# Substitutions in a nanobody designed against a Microbacterium antitoxin domain protein

Target sequence: MTGENTTTGESPLFGDDAARLGRDIVEQSIAHDIAAVRARLRELWTDPAIDVWLTSPNSHLDGARPIDVLALTGVETVMEAIDVEIAGGSR

Starting nanobody (VHH, 121 residues): QVQLVESGGGVVQPGRSLRLSCAASGFSFRRSNSGWYRQAPGKQRELVARILGFSGIINYADSVKGRFTISRDNSKNTMYLQMNSLKPEDTAVYYCAAEVYFFDGEPKDYWGQGTQVTVSS

In silico complex, binder last:
């Protein structure tokens, strides 16, 4: 099944300049979303603690790092994990 | 786990309509570039329609322009292809595809397993 889907370089979806601009836009969106997460957490944590949390495996995210989940699905799921952390406190 | 699942294919008479759906999991369509491809027997897979994630720019193949409409529902994380005025030459397996962006890696291409559309009298 997967072998037929590995042909590269022939799909306009993945090879033209309009599609490649998506990378830059995603990177900007991630930076914006990180700022939103930091704003939520600054009342409770220092910036270095927030950075550690973003890059550390998180059990409420099934072992994924919050920053990776943020990139793939956006801020909503990460905010839910933050709410769980706040409600349960740091352990 | 990134996954794409197509549905809505079938057998219809010329001039009729079908609506294909593609449900995504493990990533959000709004954060990706995505679209529909089709492959008829003996032919190479071709782009039918695409929608670019954040910009919302849409492109269609000339052969379907004016008849097909791509859309997405971000709240359901589902992409659609409305196919009107279907013709026998639209007969193909239709695939949902996405270019998915990761925080610190290269983007990756994902494909669904396909849904058959057959237009015949």
């Amino acid at each position: 099944m997967t072998g037929e889907n590995t042909t590269t370089g022939e799909s306009p979806l993945f090879g033209d300049d309009a599609a490649r601009l998506g990378r830059d836009i995603v990177e900007q969106s991630i930076a914006h979303d990180i700022a939103a997460v930091r704003a939520r957490l600054r009342e409770l944590w220092t910036d270095p603690a927030i950075d550690v949390w973003l890059t550390s495996p998180n059990s409420h995210l099934d072992g994924a790092r919050p920053i990776d989940v943020l990139a793939l699905t956006g801020v909503e799921t990460v905010m839910e994990a933050i709410d769980v952390e706040i409600a349960g406190g740091s352990r | 786990q990134v996954q794409l699942v197509e549905s809505g294919g079938g057998v219809v008479q010329p001039g009729r309509s079908l609506r294909l759906s593609c449900a995504a999991s493990g990533f959000s369509f709004r954060r990706s570039n995505s679209g529909w491809y089709r492959q008829a027997p003996g032919k190479q897979r071709e782009l039918v329609a695409r929608i670019l994630g954040f910009s919302g720019i849409i492109n269609y193949a000339d052969s379907v322009k004016g008849r097909f409409t791509i859309s997405r529902d971000n709240s359901k994380n589902t992409m659609y292809l409305q196919m009107n005025s279907l013709k026998p030459e639209d007969t193909a397996v239709y695939y949902c595809a996405a270019e998915v962006y990761f925080f610190d890696g290269e983007p990756k291409d994902y494909w669904g397993q396909g849904t058959q559309v057959t237009v015949s009298s």

The target was an antitoxin Xre/MbcA/ParS-like toxin-binding domain-containing protein from Microbacterium. The site included its loop around L13, F14 and D16, a helical face from A18 to I34, and a second helical stretch from I67 to T73. In the starting nanobody, CDR1 lay against the end of the second stretch, CDR2 reached the loop and the first helix, and CDR3 touched all three regions. Numbering is sequential along each chain and follows no antibody scheme.

All structures and effects on binding came from computation, not experiment. Each trial was made on, and compared with, the best variant up to that point, called the working design.

## Trial 1: F54->I + G105->R

F54->I + G105->R improved predicted binding. In CDR2, F54 had rested on target I25, V26 and S29, and the smaller isoleucine kept the hydrophobic partners I25 and V26. CDR3 position 105 had no persistent contact before or after. Elsewhere, binder L52 gained target F14 and binder F103 gained target I34, while binder S28 lost its hydrogen bond to target T73. Both substitutions were carried forward, with their separate contributions unresolved.

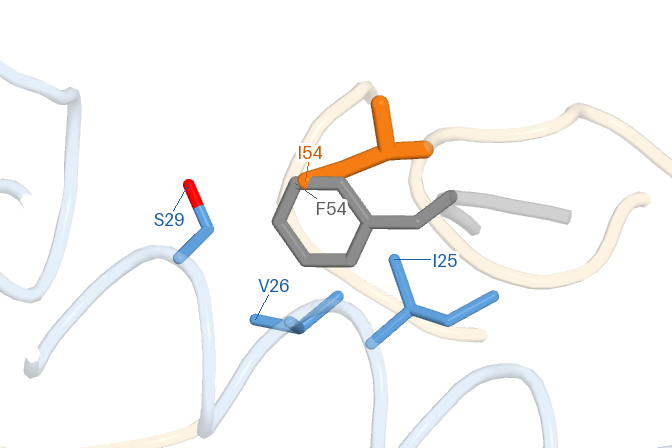
F54->I beside target I25, V26 and S29, with the old side chain in gray, the new one in orange and target residues in blue. Only one of the repeated predictions is pictured each time, with dashes for its possible hydrogen bonds; the text follows the consensus of the predictions, so the two can differ.

## Trial 2: S34->R + A98->L

With S34->R + A98->L, predicted affinity fell. Binder S34 (CDR1) and A98 (CDR3) only grazed target F14, and their larger replacements also made little contact. Hydrogen bonds from binder R31 and N33 to the backbone of target A71 and A19, respectively, were lost, suggesting that the added bulk disturbed CDR1. The pair was discarded.

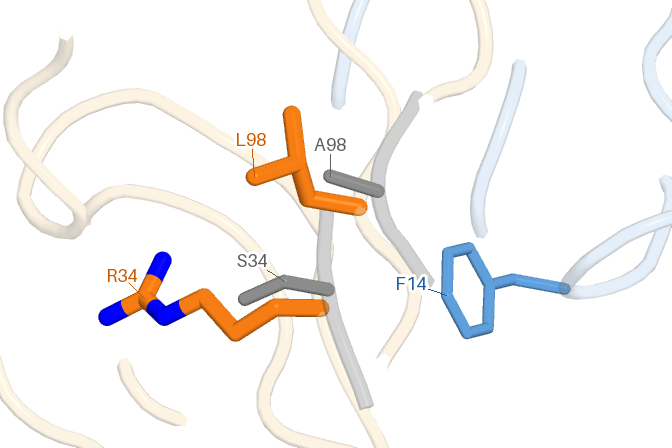
S34->R + A98->L near target F14.

## Trial 3: F103->Y

F103->Y left predicted binding essentially unchanged. Either ring at this CDR3 position lay against target I34 and I67, so the added hydroxyl appeared to offer nothing to this hydrophobic patch. The working design kept F103.

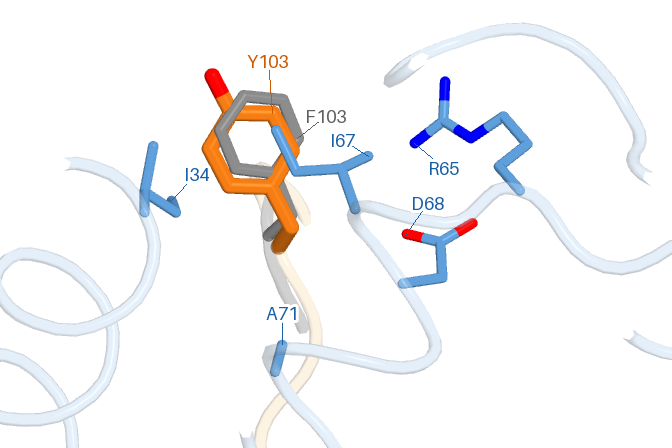
F103->Y among target I34, R65, I67, D68 and A71.

## Trial 4: F102->Y

Predicted binding was stronger after F102->Y. This CDR3 residue contacted target L72 both before and after, and binder R31 lost a hydrogen bond to target S29. A hydroxyl may suit the polar surroundings near target D68, but the contacts did not explain the gain. Y102 joined the working design.

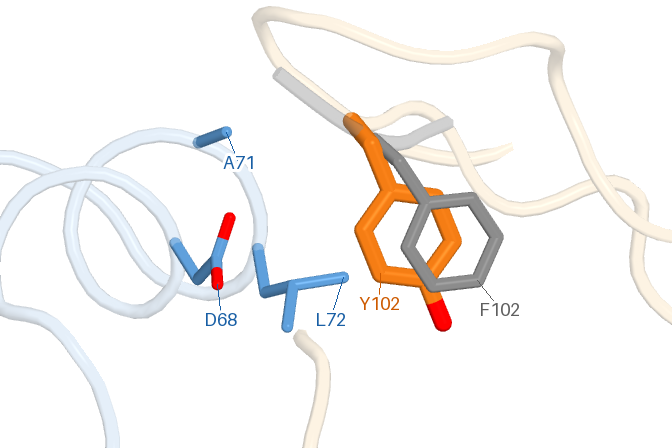
F102->Y with target D68, A71 and L72.

## Trial 5: N33->M + L52->V

N33->M + L52->V reduced predicted binding. In CDR1, methionine touched more of the first target helix but could not reproduce the side-chain hydrogen bond from N33 to the backbone of target A19. In CDR2, L52 had covered target F14, A18 and A19, whereas the shorter valine only brushed target G22. Binder I54 also lost target I25 and V26. Either substitution could have been responsible, and neither was kept.

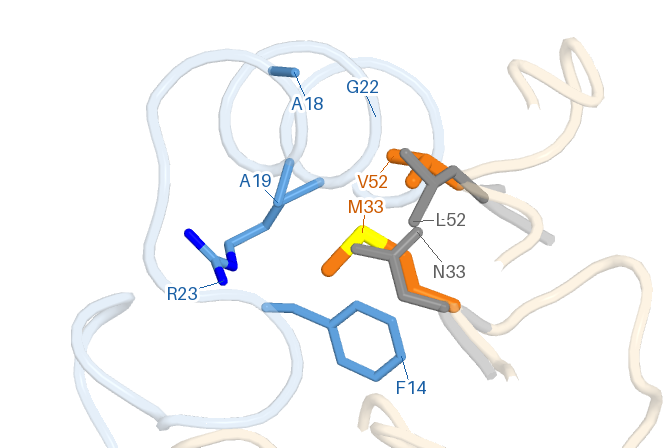
N33->M + L52->V with target F14, A18, A19, G22 and R23.

## Trial 6: S28->Q + E99->Y

Predicted affinity fell sharply with S28->Q + E99->Y. In CDR1, Q28 preserved the main-chain hydrogen bond to target L72. In CDR3, tyrosine lay on target F14 and A19 but gave up the hydrogen bond from E99 to target S11. The salt bridge between binder R50 and target D16 also disappeared, perhaps because the ring crowded the target loop. The effects were not separated, and the pair was dropped.

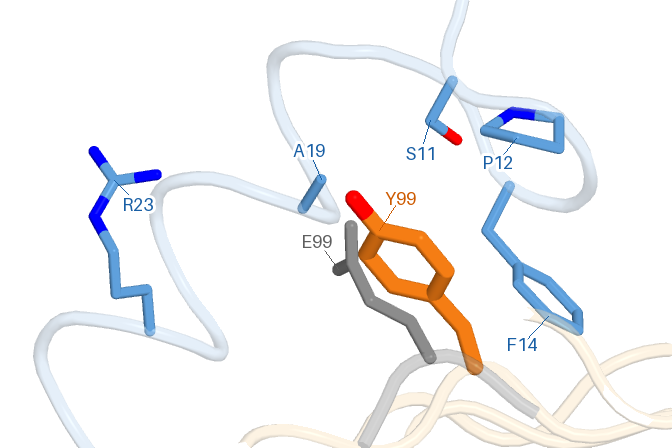
E99->Y with target S11, P12, F14, A19 and R23.

## Trial 7: A98->M

A98->M made the nanobody much less likely to bind, by the model. Alanine had made only marginal contact with target F14, yet with methionine no reliable complex was predicted. Together with trial 2, this suggested limited room at the base of CDR3. A98 stayed.

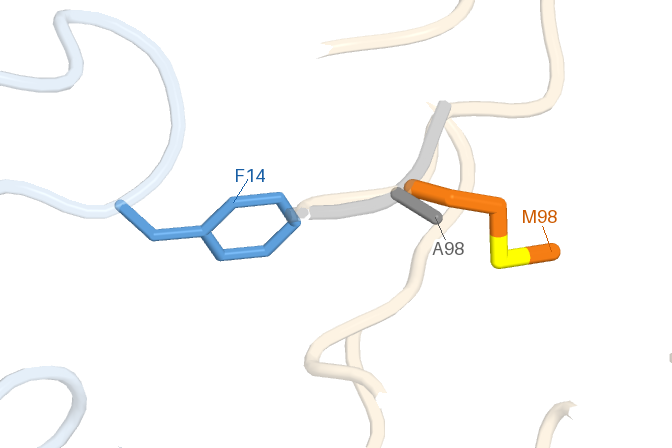
A98->M and target F14.

## Trial 8: Y101->V

Y101->V gave weaker predicted binding. The CDR3 tyrosine had spanned target R23 and V26, about one helical turn apart, while valine reached only V26. A new salt bridge between binder E99 and target R23 apparently did not make up for the lost ring surface, and Y101 was retained.

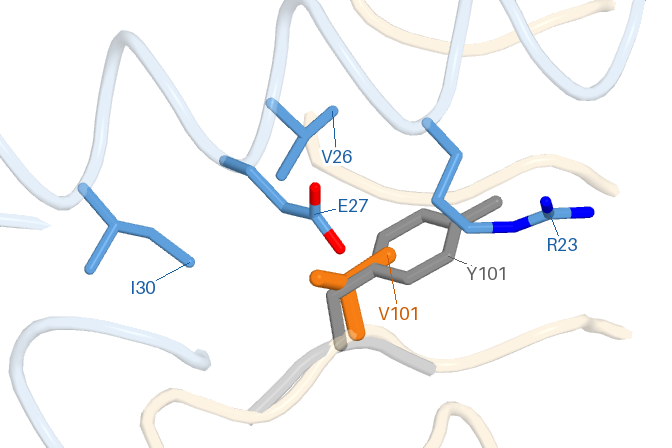
Y101->V facing target R23, V26, E27 and I30.

## Trial 9: S28->T + R105->F

S28->T + R105->F greatly reduced predicted binding. Binder T28 kept the main-chain bond to target L72 and added contact with target T73. Binder R105 had only skimmed target D68, whereas F105 settled on target E27 and I30, and neighbouring binder D104 lost its salt bridge to target R65. The ring may have drawn CDR3 out of position, although a cost from T28 could not be excluded. Both were rejected.

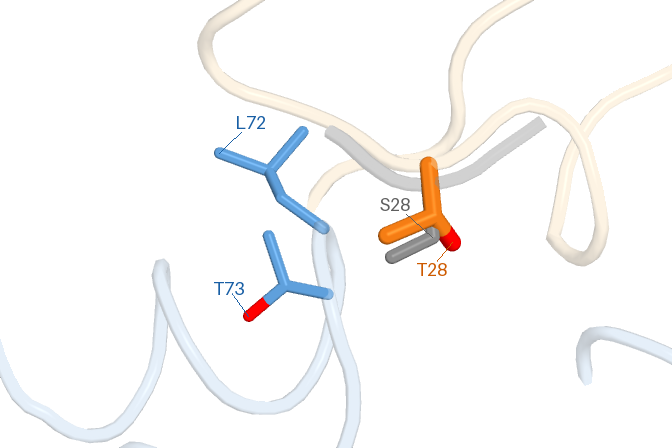
S28->T beside target L72 and T73.

## Trial 10: L52->G + Y101->S

After L52->G + Y101->S, predicted binding was far weaker. Glycine lost the packing of binder L52 on target F14, A18 and A19, and serine made only glancing contacts where binder Y101 had covered target R23 and V26. As in trials 5 and 8, smaller side chains at these positions probably buried too little surface. The working design stood.

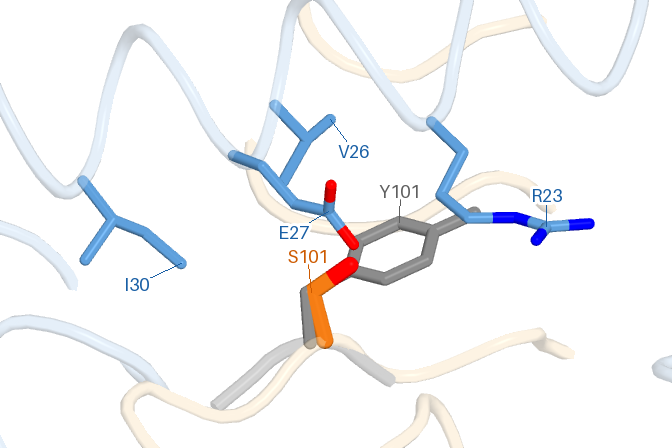
Y101->S facing target R23, V26, E27 and I30.

## Trial 11: R31->I

By the model, R31->I left the nanobody far less likely to bind. The CDR1 arginine had formed a salt bridge with target D33 and hydrogen bonds to the backbone of target L70 and A71, near a helix end where exposed carbonyls suit a positive donor. Isoleucine could supply neither charge nor side-chain hydrogen bonds. The variant could not be placed on the target with confidence and was set aside.

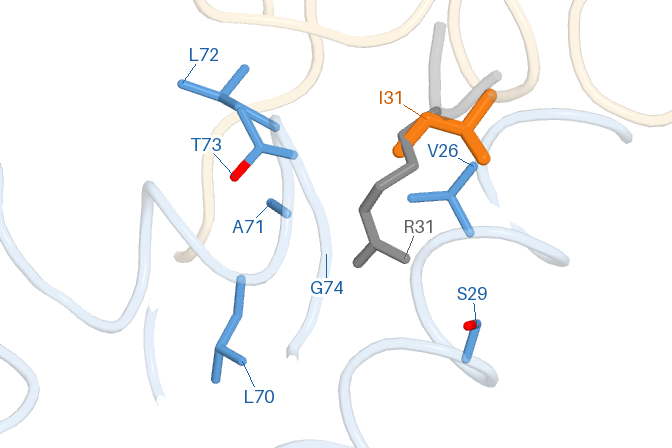
R31->I with target V26, S29 and L70 through G74.

## Trial 12: Y102->F + R105->S

Y102->F + R105->S lowered predicted affinity. Binder F102 still touched target L72, while binder S105 lacked even the arginine's light contact with target D68. Because Y102->F reversed the gain of trial 4, it might account for the decline alone, leaving the role of R105 uncertain. Y102 and R105 remained.

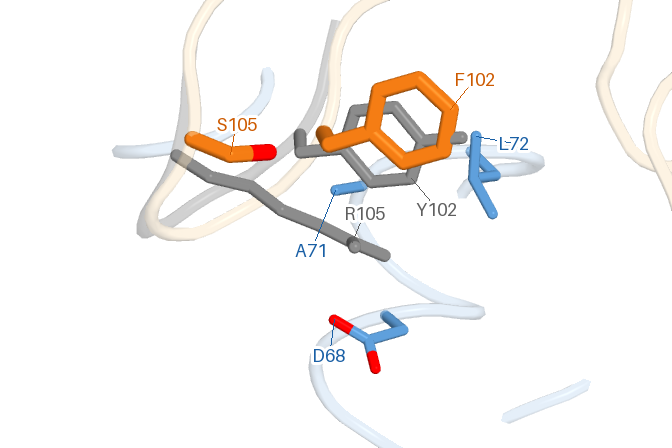
Y102->F + R105->S with target D68, A71 and L72.

## Trial 13: R31->T

R31->T caused a large fall in predicted affinity. Threonine, though polar, is uncharged and was probably too short to link target D33 with the backbone of L70 and A71 as arginine had. As with isoleucine, no dependable binding arrangement emerged, and R31 was kept.

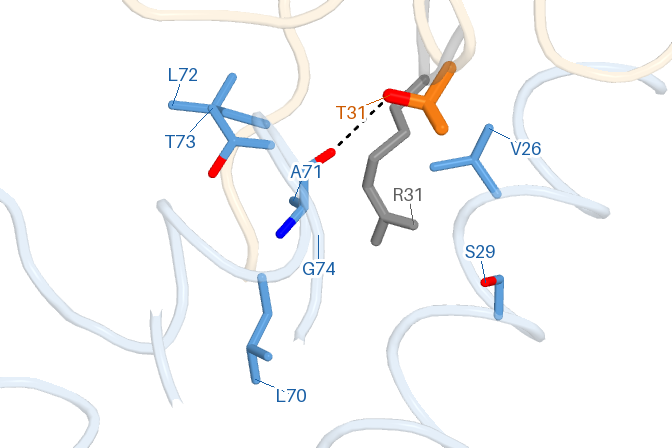
R31->T with target V26, S29 and L70 through G74.

## Trial 14: D109->L

Predicted affinity rose with D109->L. The CDR3 aspartate had hydrogen-bonded to target S11 and touched target L13. Leucine gave up that bond, kept the L13 contact and formed a main-chain hydrogen bond with target N5, in a short N-terminal strand. Binder V100 and Y102 also gained contacts with target L72 and D68, respectively. A nonpolar neighbour may have suited target L13 better and eased the backbone pairing. L109 was carried forward.

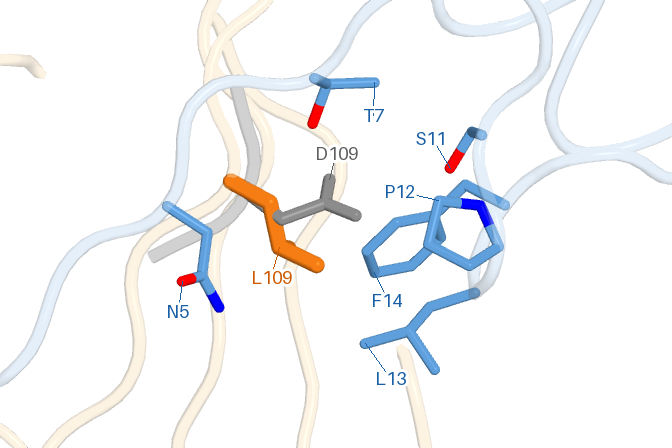
D109->L with target N5, T7 and S11 through F14.

## Trial 15: S34->I

S34->I made predicted binding much weaker. Both residues scarcely reached target F14, but nearby binder R31 lost its hydrogen bond to target A71 and its packing on target T73 and G74. The branched hydrophobic side chain probably acted indirectly, by shifting CDR1. It was not adopted.

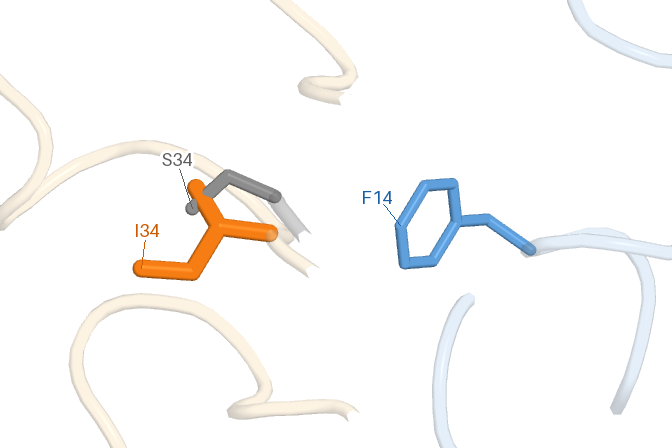
S34->I near target F14.

## Trial 16: S34->N

With S34->N, predicted binding was about the same. Asparagine, like serine, lay at the margin of target F14, and no contacts changed elsewhere. Compared with isoleucine and arginine, a compact polar residue seemed easier to accommodate here. The working design kept S34.

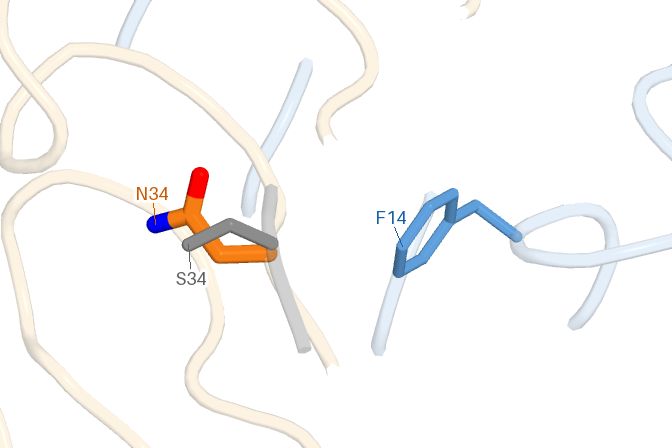
S34->N near target F14.

## Trial 17: S28->G

S28->G strongly reduced predicted binding. The main-chain hydrogen bond to target L72 survived, but binder V100, Y102 and F103 lost contacts with target L72, D68 and I30, respectively. The local contacts did not explain so large an effect. Since the glutamine and threonine variants also fared poorly, albeit in paired trials, serine may best support the shape of CDR1. It was retained.

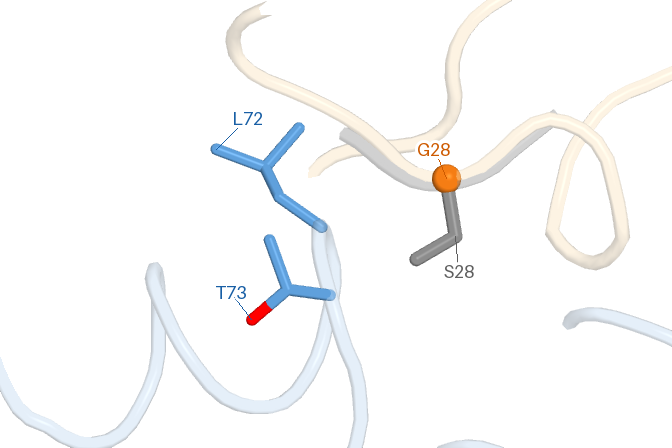
S28->G beside target L72 and T73.

## Trial 18: R31->Q

Predicted affinity fell steeply with R31->Q. Glutamine maintained the hydrogen bonds to the backbone of target L70 and A71 but lost the salt bridge to target D33 and the hydrogen bond to target S29. Alongside the isoleucine and threonine results, this suggested that the position needed arginine's charge and reach as well as a hydrogen-bond donor. The substitution was discarded.

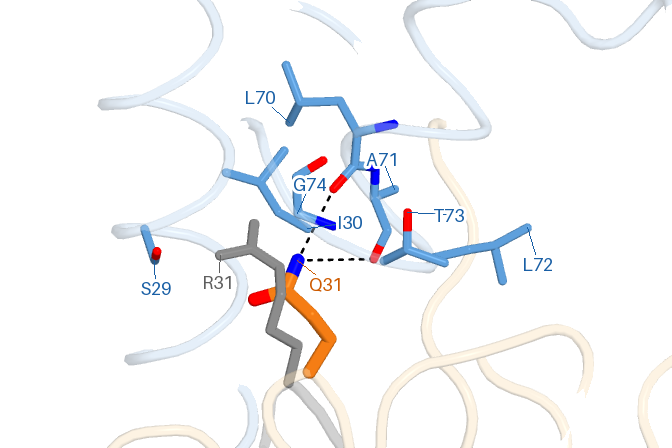
R31->Q with target S29, I30 and L70 through G74.

## Final design: F54->I + F102->Y + G105->R + D109->L

The best variant combined the substitutions of trials 1, 4 and 14. Its predicted binding was far stronger than that of the starting nanobody, and its interface was modelled with confidence.

Final sequence: QVQLVESGGGVVQPGRSLRLSCAASGFSFRRSNSGWYRQAPGKQRELVARILGISGIINYADSVKGRFTISRDNSKNTMYLQMNSLKPEDTAVYYCAAEVYYFDREPKLYWGQGTQVTVSS

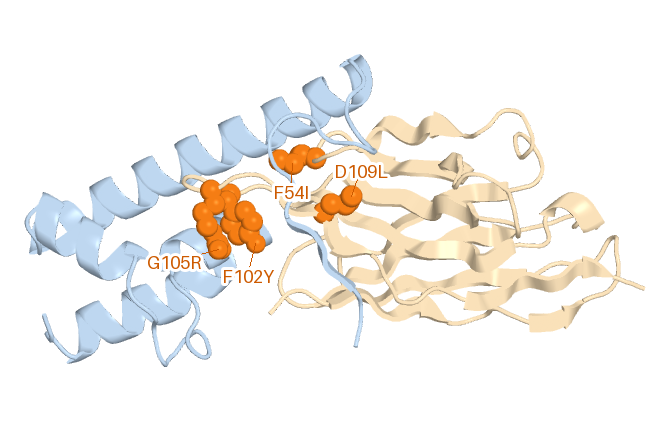
The whole final complex, with the target in pale blue, the binder in pale orange and the side chains that differ from the start as orange spheres.

## What the predictions favored

The clearest preference was for arginine at binder position 31, linking target D33 to the backbone of target L70 and A71. Around it, the predictions favored serine at binder position 28, a compact polar residue at 34 and alanine at 98, even though the last two hardly met the target.

Across the target helices, the favored binder offered aromatic CDR3 side chains: Y101 on target R23 and V26, tyrosine over phenylalanine at 102 beside target D68 and L72, and either ring at 103 on target I34 and I67. Next to target L13, leucine was preferred to aspartate at binder position 109.

Support for other binder residues came only from paired substitutions. These included aliphatic L52 and I54 on the target's hydrophobic patches, N33 and E99 as hydrogen-bond partners of target A19 and S11, and R105, which formed a salt bridge with target D68 in the final complex.

The predictions argued against replacing binder R31 or S28, adding large side chains at 34 or 98, and shortening Y101 or, less certainly, L52. New packing contacts did not by themselves improve predicted binding, and often came with the loss of established hydrogen bonds or salt bridges.